# Binding an arginine-rich face of UPF0125 protein JSR36_01940

This site on UPF0125 protein JSR36_01940, from Pseudomonadota, mixes exposed aromatic and aliphatic side chains with arginines and acids. A binder has to cover the greasy parts without stranding the charges beside them.

Target sequence: MSGAPDKGCTVAYATPGRQFLWPLRLPAGASIGDALAAARAQAGDAGEAVPWDRALVGIFGQVRRRSDGFADGDRIEIYRPLAHDPRERRREQVARARRAGRGG

Starting minibinder: GKTVRFRLDLSDMPLGYRKSFLEIVKKAVKADAEDYKDDNGITITLDESDPPVIIASADEDVDLEEVVLAGNLENGVGVQAYLRREQ

A model of the two together, with the target as the first chain:
């Protein structure tokens, strides 16, 4: 472990009305996936509703891969699932609105 | 028509990251607006004021928050962490 200090991060997950934060310290080479695993272990039962395995994640608003690293002080954000296929969901919402008021 | 304004609350984002974040939001909003250009009655723009605001409109009853969140996410932007609906 010589030469490279640990790095800190916070794993964050927000739902309407509640925010979960897990501050962590990890080895300098740790990935986002390592941080998620550590946060999940720390959370225990409190993390039951968190979509640890399937959600998209990011750092300061930029979507990232779980294999990516992170820098000291980064906030690792778990984004709530919106749709199975967001493009099709958007088109369905728009088409539904058109049928209700604007069909030709 | 219906118009909704979404403020971007960047208070949890370090100052040094805010400019690059707004650049990727701007790209995502531009790409999303192009998807709706010809046939959907939806417009989406970014007002780069302080605070920044995403402005979304539709002719019909559409869940504009979901549209904005999904469009940004498709373009690699997790805007949901920072998005707040204005009254």
């Amino acid at each position: 472990m010589s030469g490279a200090p640990d790095k800190g991060c916070t794993v964050a997950y927000a739902t309407p009305g509640r925010q979960f934060l897990w501050p962590l310290r990890l080895p300098a080479g740790a990935s986002i996936g390592d941080a998620l695993a550590a946060a999940r272990a720390q959370a225990g039962d409190a993390g039951e509703a968190v979509p640890w395995d399937r959600a998209l994640v990011g750092i300061f608003g930029q979507v990232r891969r779980r294999s990516d690293g992170f820098a000291d002080g980064d906030r690792i954000e778990i984004y709530r699932p919106l749709a199975h296929d967001p493009r099709e969901r958007r088109r369905e919402q728009v088409a539904r609105a058109r049928r209700a008021g604007r069909g030709g | 028509g219906k118009t909704v304004r979404f403020r971007l609350d960047l208070s949890d984002m370090p100052l040094g990251y805010r400019k690059s974040f707004l650049e990727i939001v701007k790209k995502a909003v531009k790409a999303d607006a192009e998807d709706y250009k010809d046939d959907n009655g939806i417009t989406i723009t970014l007002d780069e004021s302080d605070p920044p605001v995403i402005i979304a409109s539709a002719d019909e009853d559409v869940d504009l928050e979901e549209v904005v969140l999904a469009g940004n996410l498709e373009n690699g932007v997790g805007v949901q962490a920072y998005l707040r609906r204005e009254q």

Every structure and binding effect here is computed, not measured. All changes are to the binder, and each candidate is built on, and compared with, the template: the best design so far.

## 1. D39P and A81L

Loop residue D39 grazes target R98, and loop residue A81 rests on target E77. The changes seem to hurt predicted binding badly. No reliable pose emerges; proline may distort its loop, or leucine may crowd the acid.

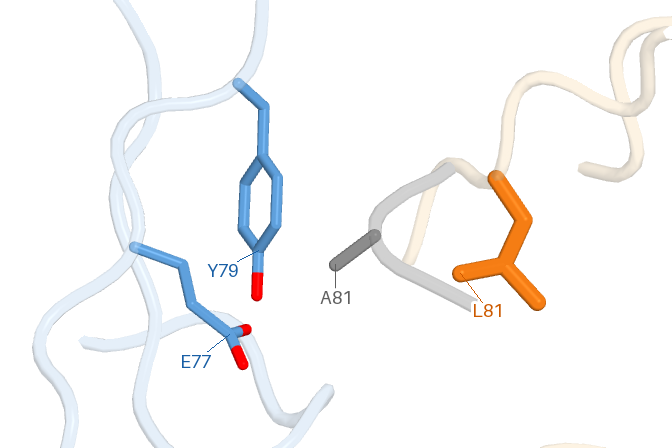
A81L overlaid on the template's pose near target E77 and Y79, with the old side chain gray, the new one orange and target residues blue. Throughout, dashed lines are the polar contacts of just the one model drawn; the text follows the consensus of the predictions, so the two can differ.

## 2. D32I and E65Q

D32, in the first helix, forms a salt bridge with target R90; E65, in the second, brushes target R80. The model says the pair strengthens the interface, making this the template. The binder shifts, I32 has no steady partner, and Q65 still only brushes R80. Binder E74 also loses its bridge to target R87, so the contacts leave the gain unexplained.

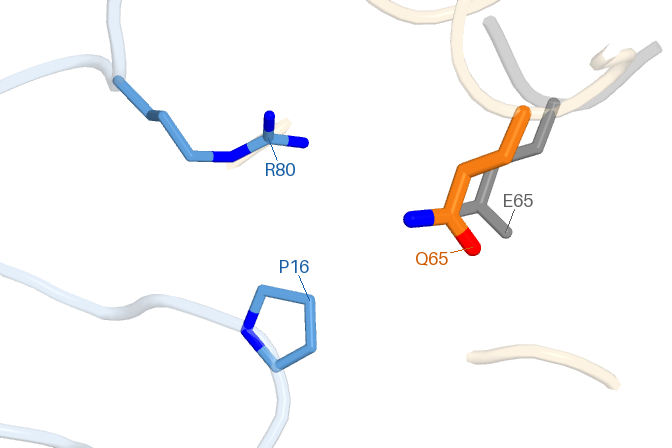
E65Q with target P16 and R80.

## 3. D35E and L69R

D35, in the first helix, now has no steady partner; L69, in the second, lies against target L82. If both changes are introduced, the predicted verdict is severe impairment. The pose moves and E35 reaches target R90, but R69 only skims target P16 and R80, while binder L73 leaves target L56 and Y79. Arginine probably suits this hydrophobic patch poorly.

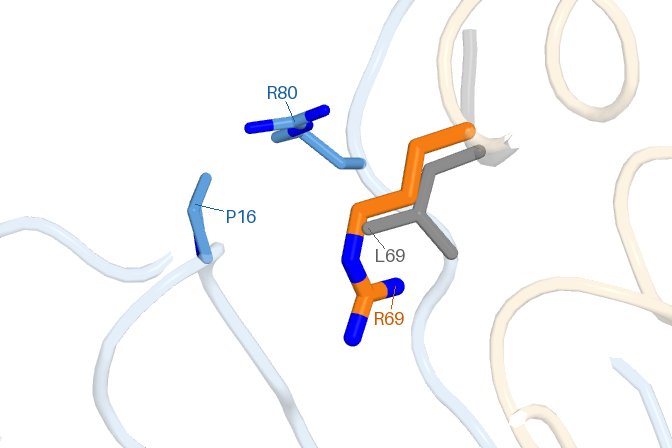
L69R with target P16 and R80.

## 4. E60Y and V62G

Neither loop residue holds a steady contact in the template. E60Y with V62G: a much worse binder, by prediction. Y60 settles on target V94 and G62 grazes target Q93, but the binder shifts and its L73 again leaves target L56 and Y79. Glycine may loosen the loop preceding the second helix.

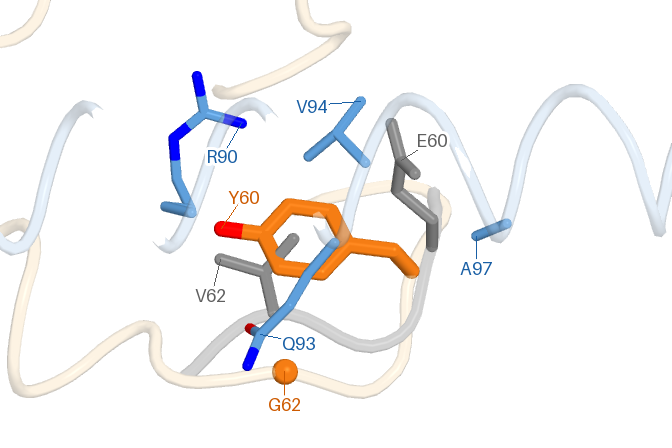
E60Y and V62G with target R90, Q93, V94 and A97.

## 5. A70E and Y82F

A70, in the second helix, touches target L82. Loop residue Y82 lies against target F60, R75 and E77, hydrogen-bonding to the charged pair. For predicted binding, the changes make this candidate far inferior to the template. It finds no dependable pose, plausibly because a charge meets leucine and a bonding hydroxyl disappears.

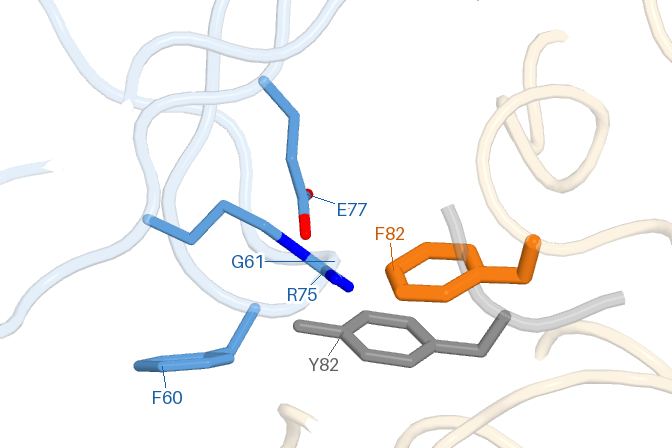
Y82F with target F60, G61, R75 and E77.

## 6. F21L and D61Q

F21, in the first helix, covers target G61; loop residue D61 has no steady partner. The changes appear very harmful to computed binding. The model cannot place the binder confidently. A flat ring may cover exposed glycine backbone better than leucine does, though D61Q could also contribute.

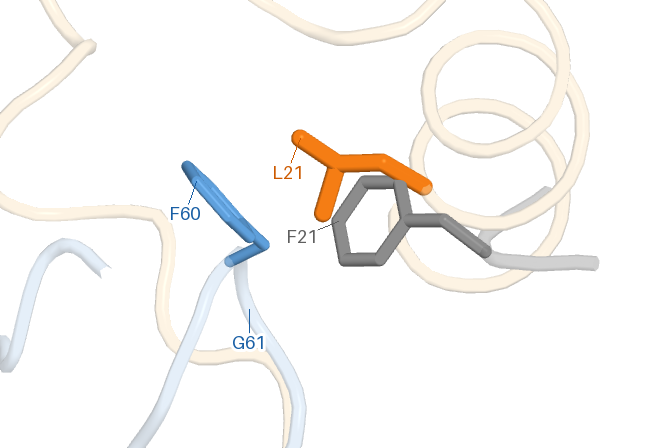
F21L with target F60 and G61.

## 7. M13Y and L73K

Loop residue M13 touches target F60, while L73, in the second helix, nestles among target L56, Y79 and L82. The model says these changes greatly weaken the interface. No convincing pose remains, and burying lysine's charge among hydrophobic side chains is a likely cost.

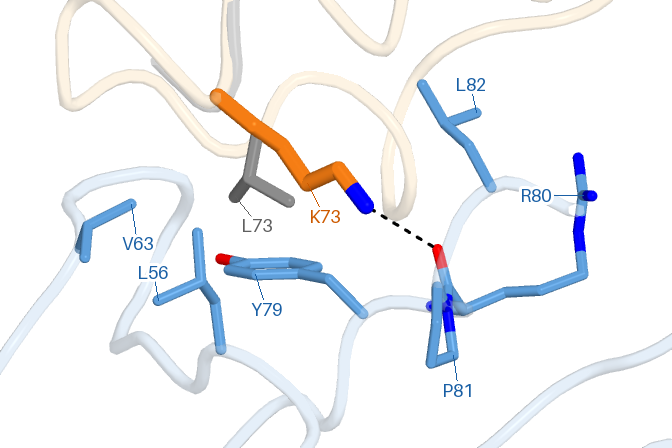
L73K with target L56, V63, Y79 and L82.

## 8. L73I and Y82F

L73 sits against target L56, Y79 and L82, and Y82 hydrogen-bonds to target R75 and E77. With both changes introduced, the expected verdict is major impairment. I73 reaches only L82. F82 lies on target F60, G61 and R75 without the hydrogen bonds, and binder D12 loses its bridge to R75. Leucine's shape, tyrosine's hydroxyl or both apparently matter.

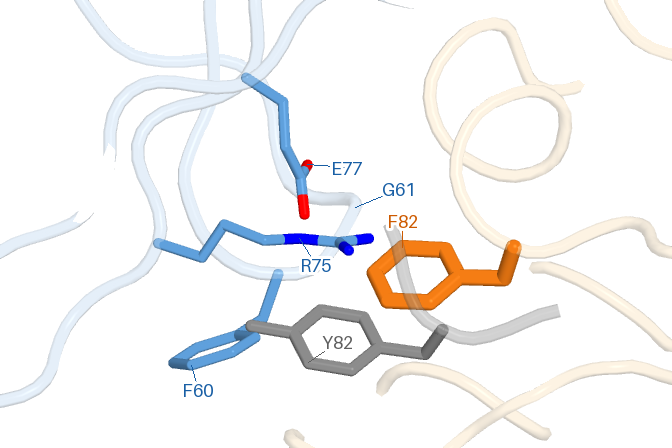
Y82F with target F60, G61, R75 and E77.

## 9. E66Q and L73F

E66, in the second helix, forms a salt bridge with target R80, and L73 occupies the hydrophobic patch. E66Q with L73F: a far poorer predicted binder. In a shifted pose, Q66 hydrogen-bonds to target R89 and F73 keeps only target L82. Backbone hydrogen bonds from binder G76 and G78 to target V63 and G61 vanish, suggesting that lost charge or added bulk unseats the loop.

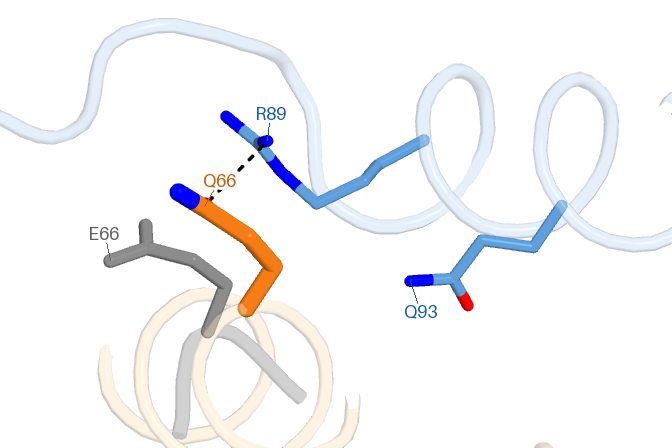
E66Q with target R89 and Q93.

## 10. D63L and L73W

Loop residue D63 has no steady contact; L73 touches target L56, Y79 and L82. In modelled binding, the pair leaves the candidate well below the template. L63 finds no partner, W73 retains only L82, and the shifted binder loses its G76 backbone bond to target V63. Tryptophan may be too large here.

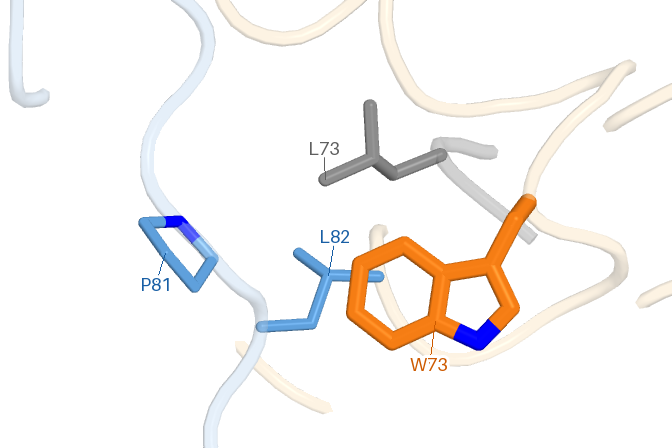
L73W with target P81 and L82.

## 11. D12M and N72L

Loop residue D12 bridges to target R75, while N72, in the second helix, has no steady partner. The changes seem to help predicted binding, and both enter the template. M12 packs against R75, and binder Y17 gains a hydrogen bond to target D74. Arginine's long side chain can accept a nonpolar neighbour. L72 makes no steady contact, but might stabilize its helix.

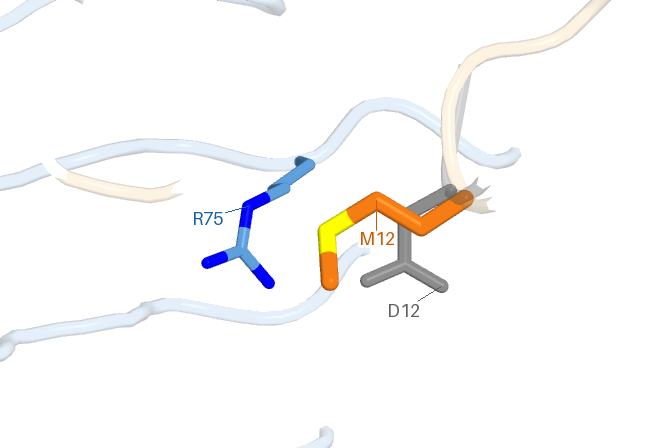
D12M with target R75.

## 12. I32D and Q80E

I32 has no steady partner; loop residue Q80 touches target Y79 and hydrogen-bonds to the backbone of target R80. The model says the pair tightens the interface, so both are carried forward. The restored D32 now bridges to target R87, and E80 bridges to R80. Binder Y36 also gains packing on target E88 and R91 and a hydrogen bond to E88. Better charge matching is the likely reason.

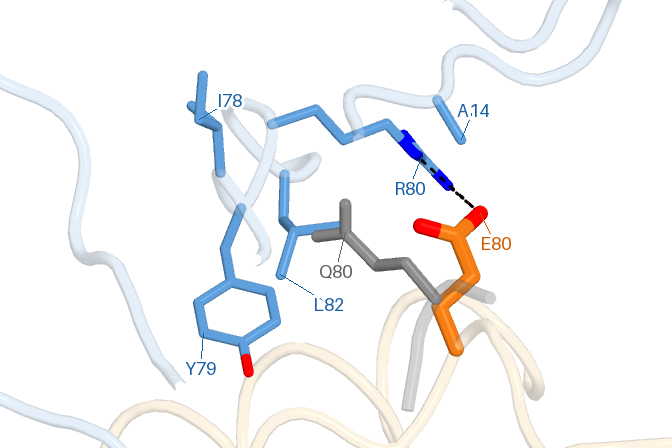
Q80E with target A14, Y79, R80 and L82.

## 13. P14W and I42K

Loop residue P14 touches target F60, and strand residue I42 lies on target P86 and R87. If these changes are made, the computed verdict is heavy impairment. W14 stays on F60, but K42 loses contact, the pose shifts, and binder S20 loses its hydrogen bond to target Q62. Nearby arginines may repel lysine, or the loop may need proline's rigidity.

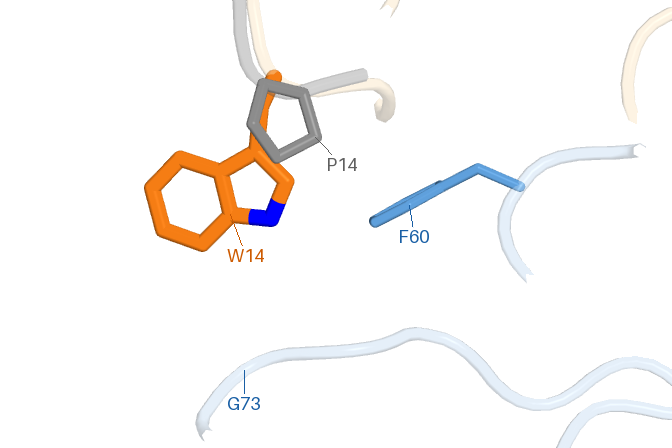
P14W with target F60 and G73.

## 14. I24A and I42F

I24, in the first helix, touches target Q62, and I42 rests on target P86 and R87. I24A with I42F: essentially no change in predicted binding, so the template stays. A24 still meets Q62, while F42 only skims R87. Binder Y36 loses its hydrogen bond to target E88, suggesting that this bond and both isoleucines are dispensable.

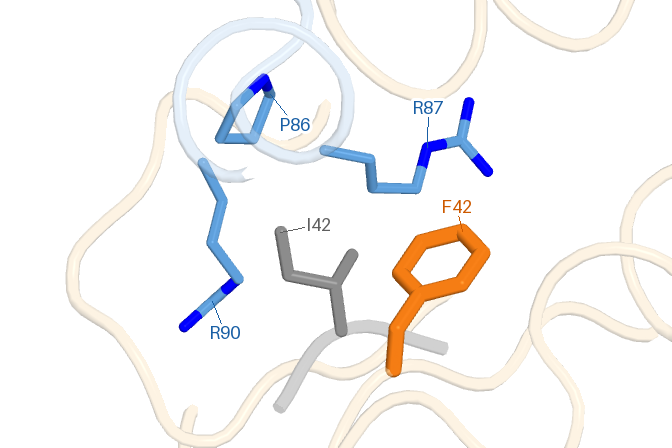
I42F with target P86, R87 and R90.

## 15. Y36F and L73F

Y36, in the first helix, lies along target R87, E88 and R91, hydrogen-bonding to E88; L73 fills the hydrophobic patch. For binding, the pair is predicted to fall far short of the template. F36 keeps only R87. F73 retains leucine's partners, but binder A70 leaves target L82 and binder E66 loses its bond to the target A83 backbone. The ring may displace its neighbours.

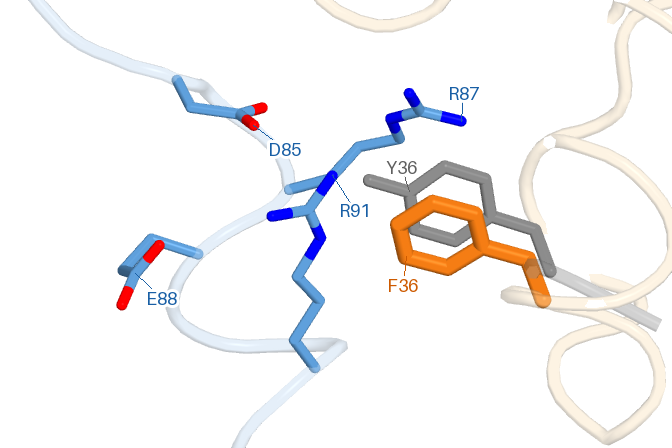
Y36F with target D85, R87, E88 and R91.

## 16. Y36F and G78A

Y36 contacts target R87, E88 and R91, and loop residue G78 shares a backbone hydrogen bond with target G61. These changes seem to hurt predicted binding. A78 keeps that bond and packs on target G61 and Y79, but the pose shifts, F36 moves to target R90, and binder M12 leaves target R75. The added methyl or missing hydroxyl may alter the seating.

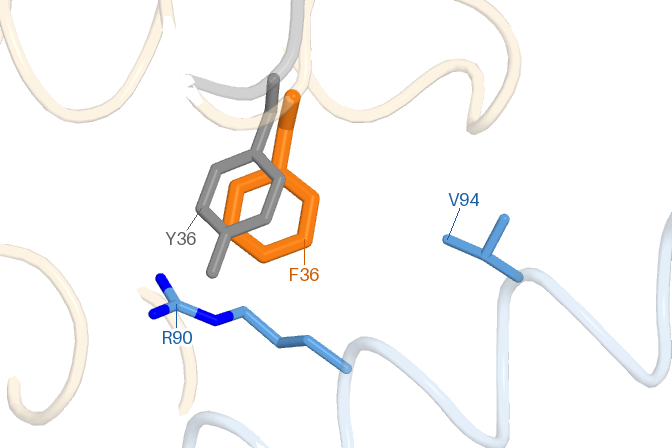
Y36F with target R90 and V94.

## The resulting design

Candidate 12 is the best overall, carrying D12M, E65Q, N72L and Q80E, with D32 restored. Its modelled interface is confident, and its predicted binding is far better than the starting design's.

Final sequence: GKTVRFRLDLSMMPLGYRKSFLEIVKKAVKADAEDYKDDNGITITLDESDPPVIIASADEDVDLQEVVLAGLLENGVGVEAYLRREQ

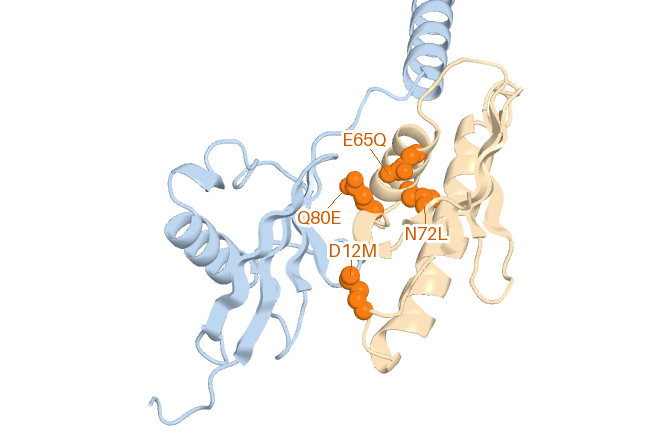
The final complex, target pale blue and binder pale orange, with side chains that differ from the start as orange spheres.

## What this target wants

Changes came in pairs, so individual preferences remain inferences. The predictions favor compact nonpolar residues at binder positions 69, 70 and 73, over target L82 and neighbouring L56 and Y79. Leucine suits position 73: every candidate replacing it fares far worse.

Around target F60 and G61, the models favor keeping binder M13, P14, Y17 and F21, plus Y82 with its hydroxyl toward target E77. Binder G76 and G78 supply backbone hydrogen bonds, and methionine at position 12 can cover target R75.

On the charged side, the predictions favor acids at binder positions 66 and 80 for target R80 and at 32 for target R87, with Y36 along the target helix. Positions 24 and 42 tolerate some nonpolar variation. The calculations argue against charges on the hydrophobic patch, aromatic bulk at 73, lysine at 42, and stripping the hydroxyl from Y36 or Y82.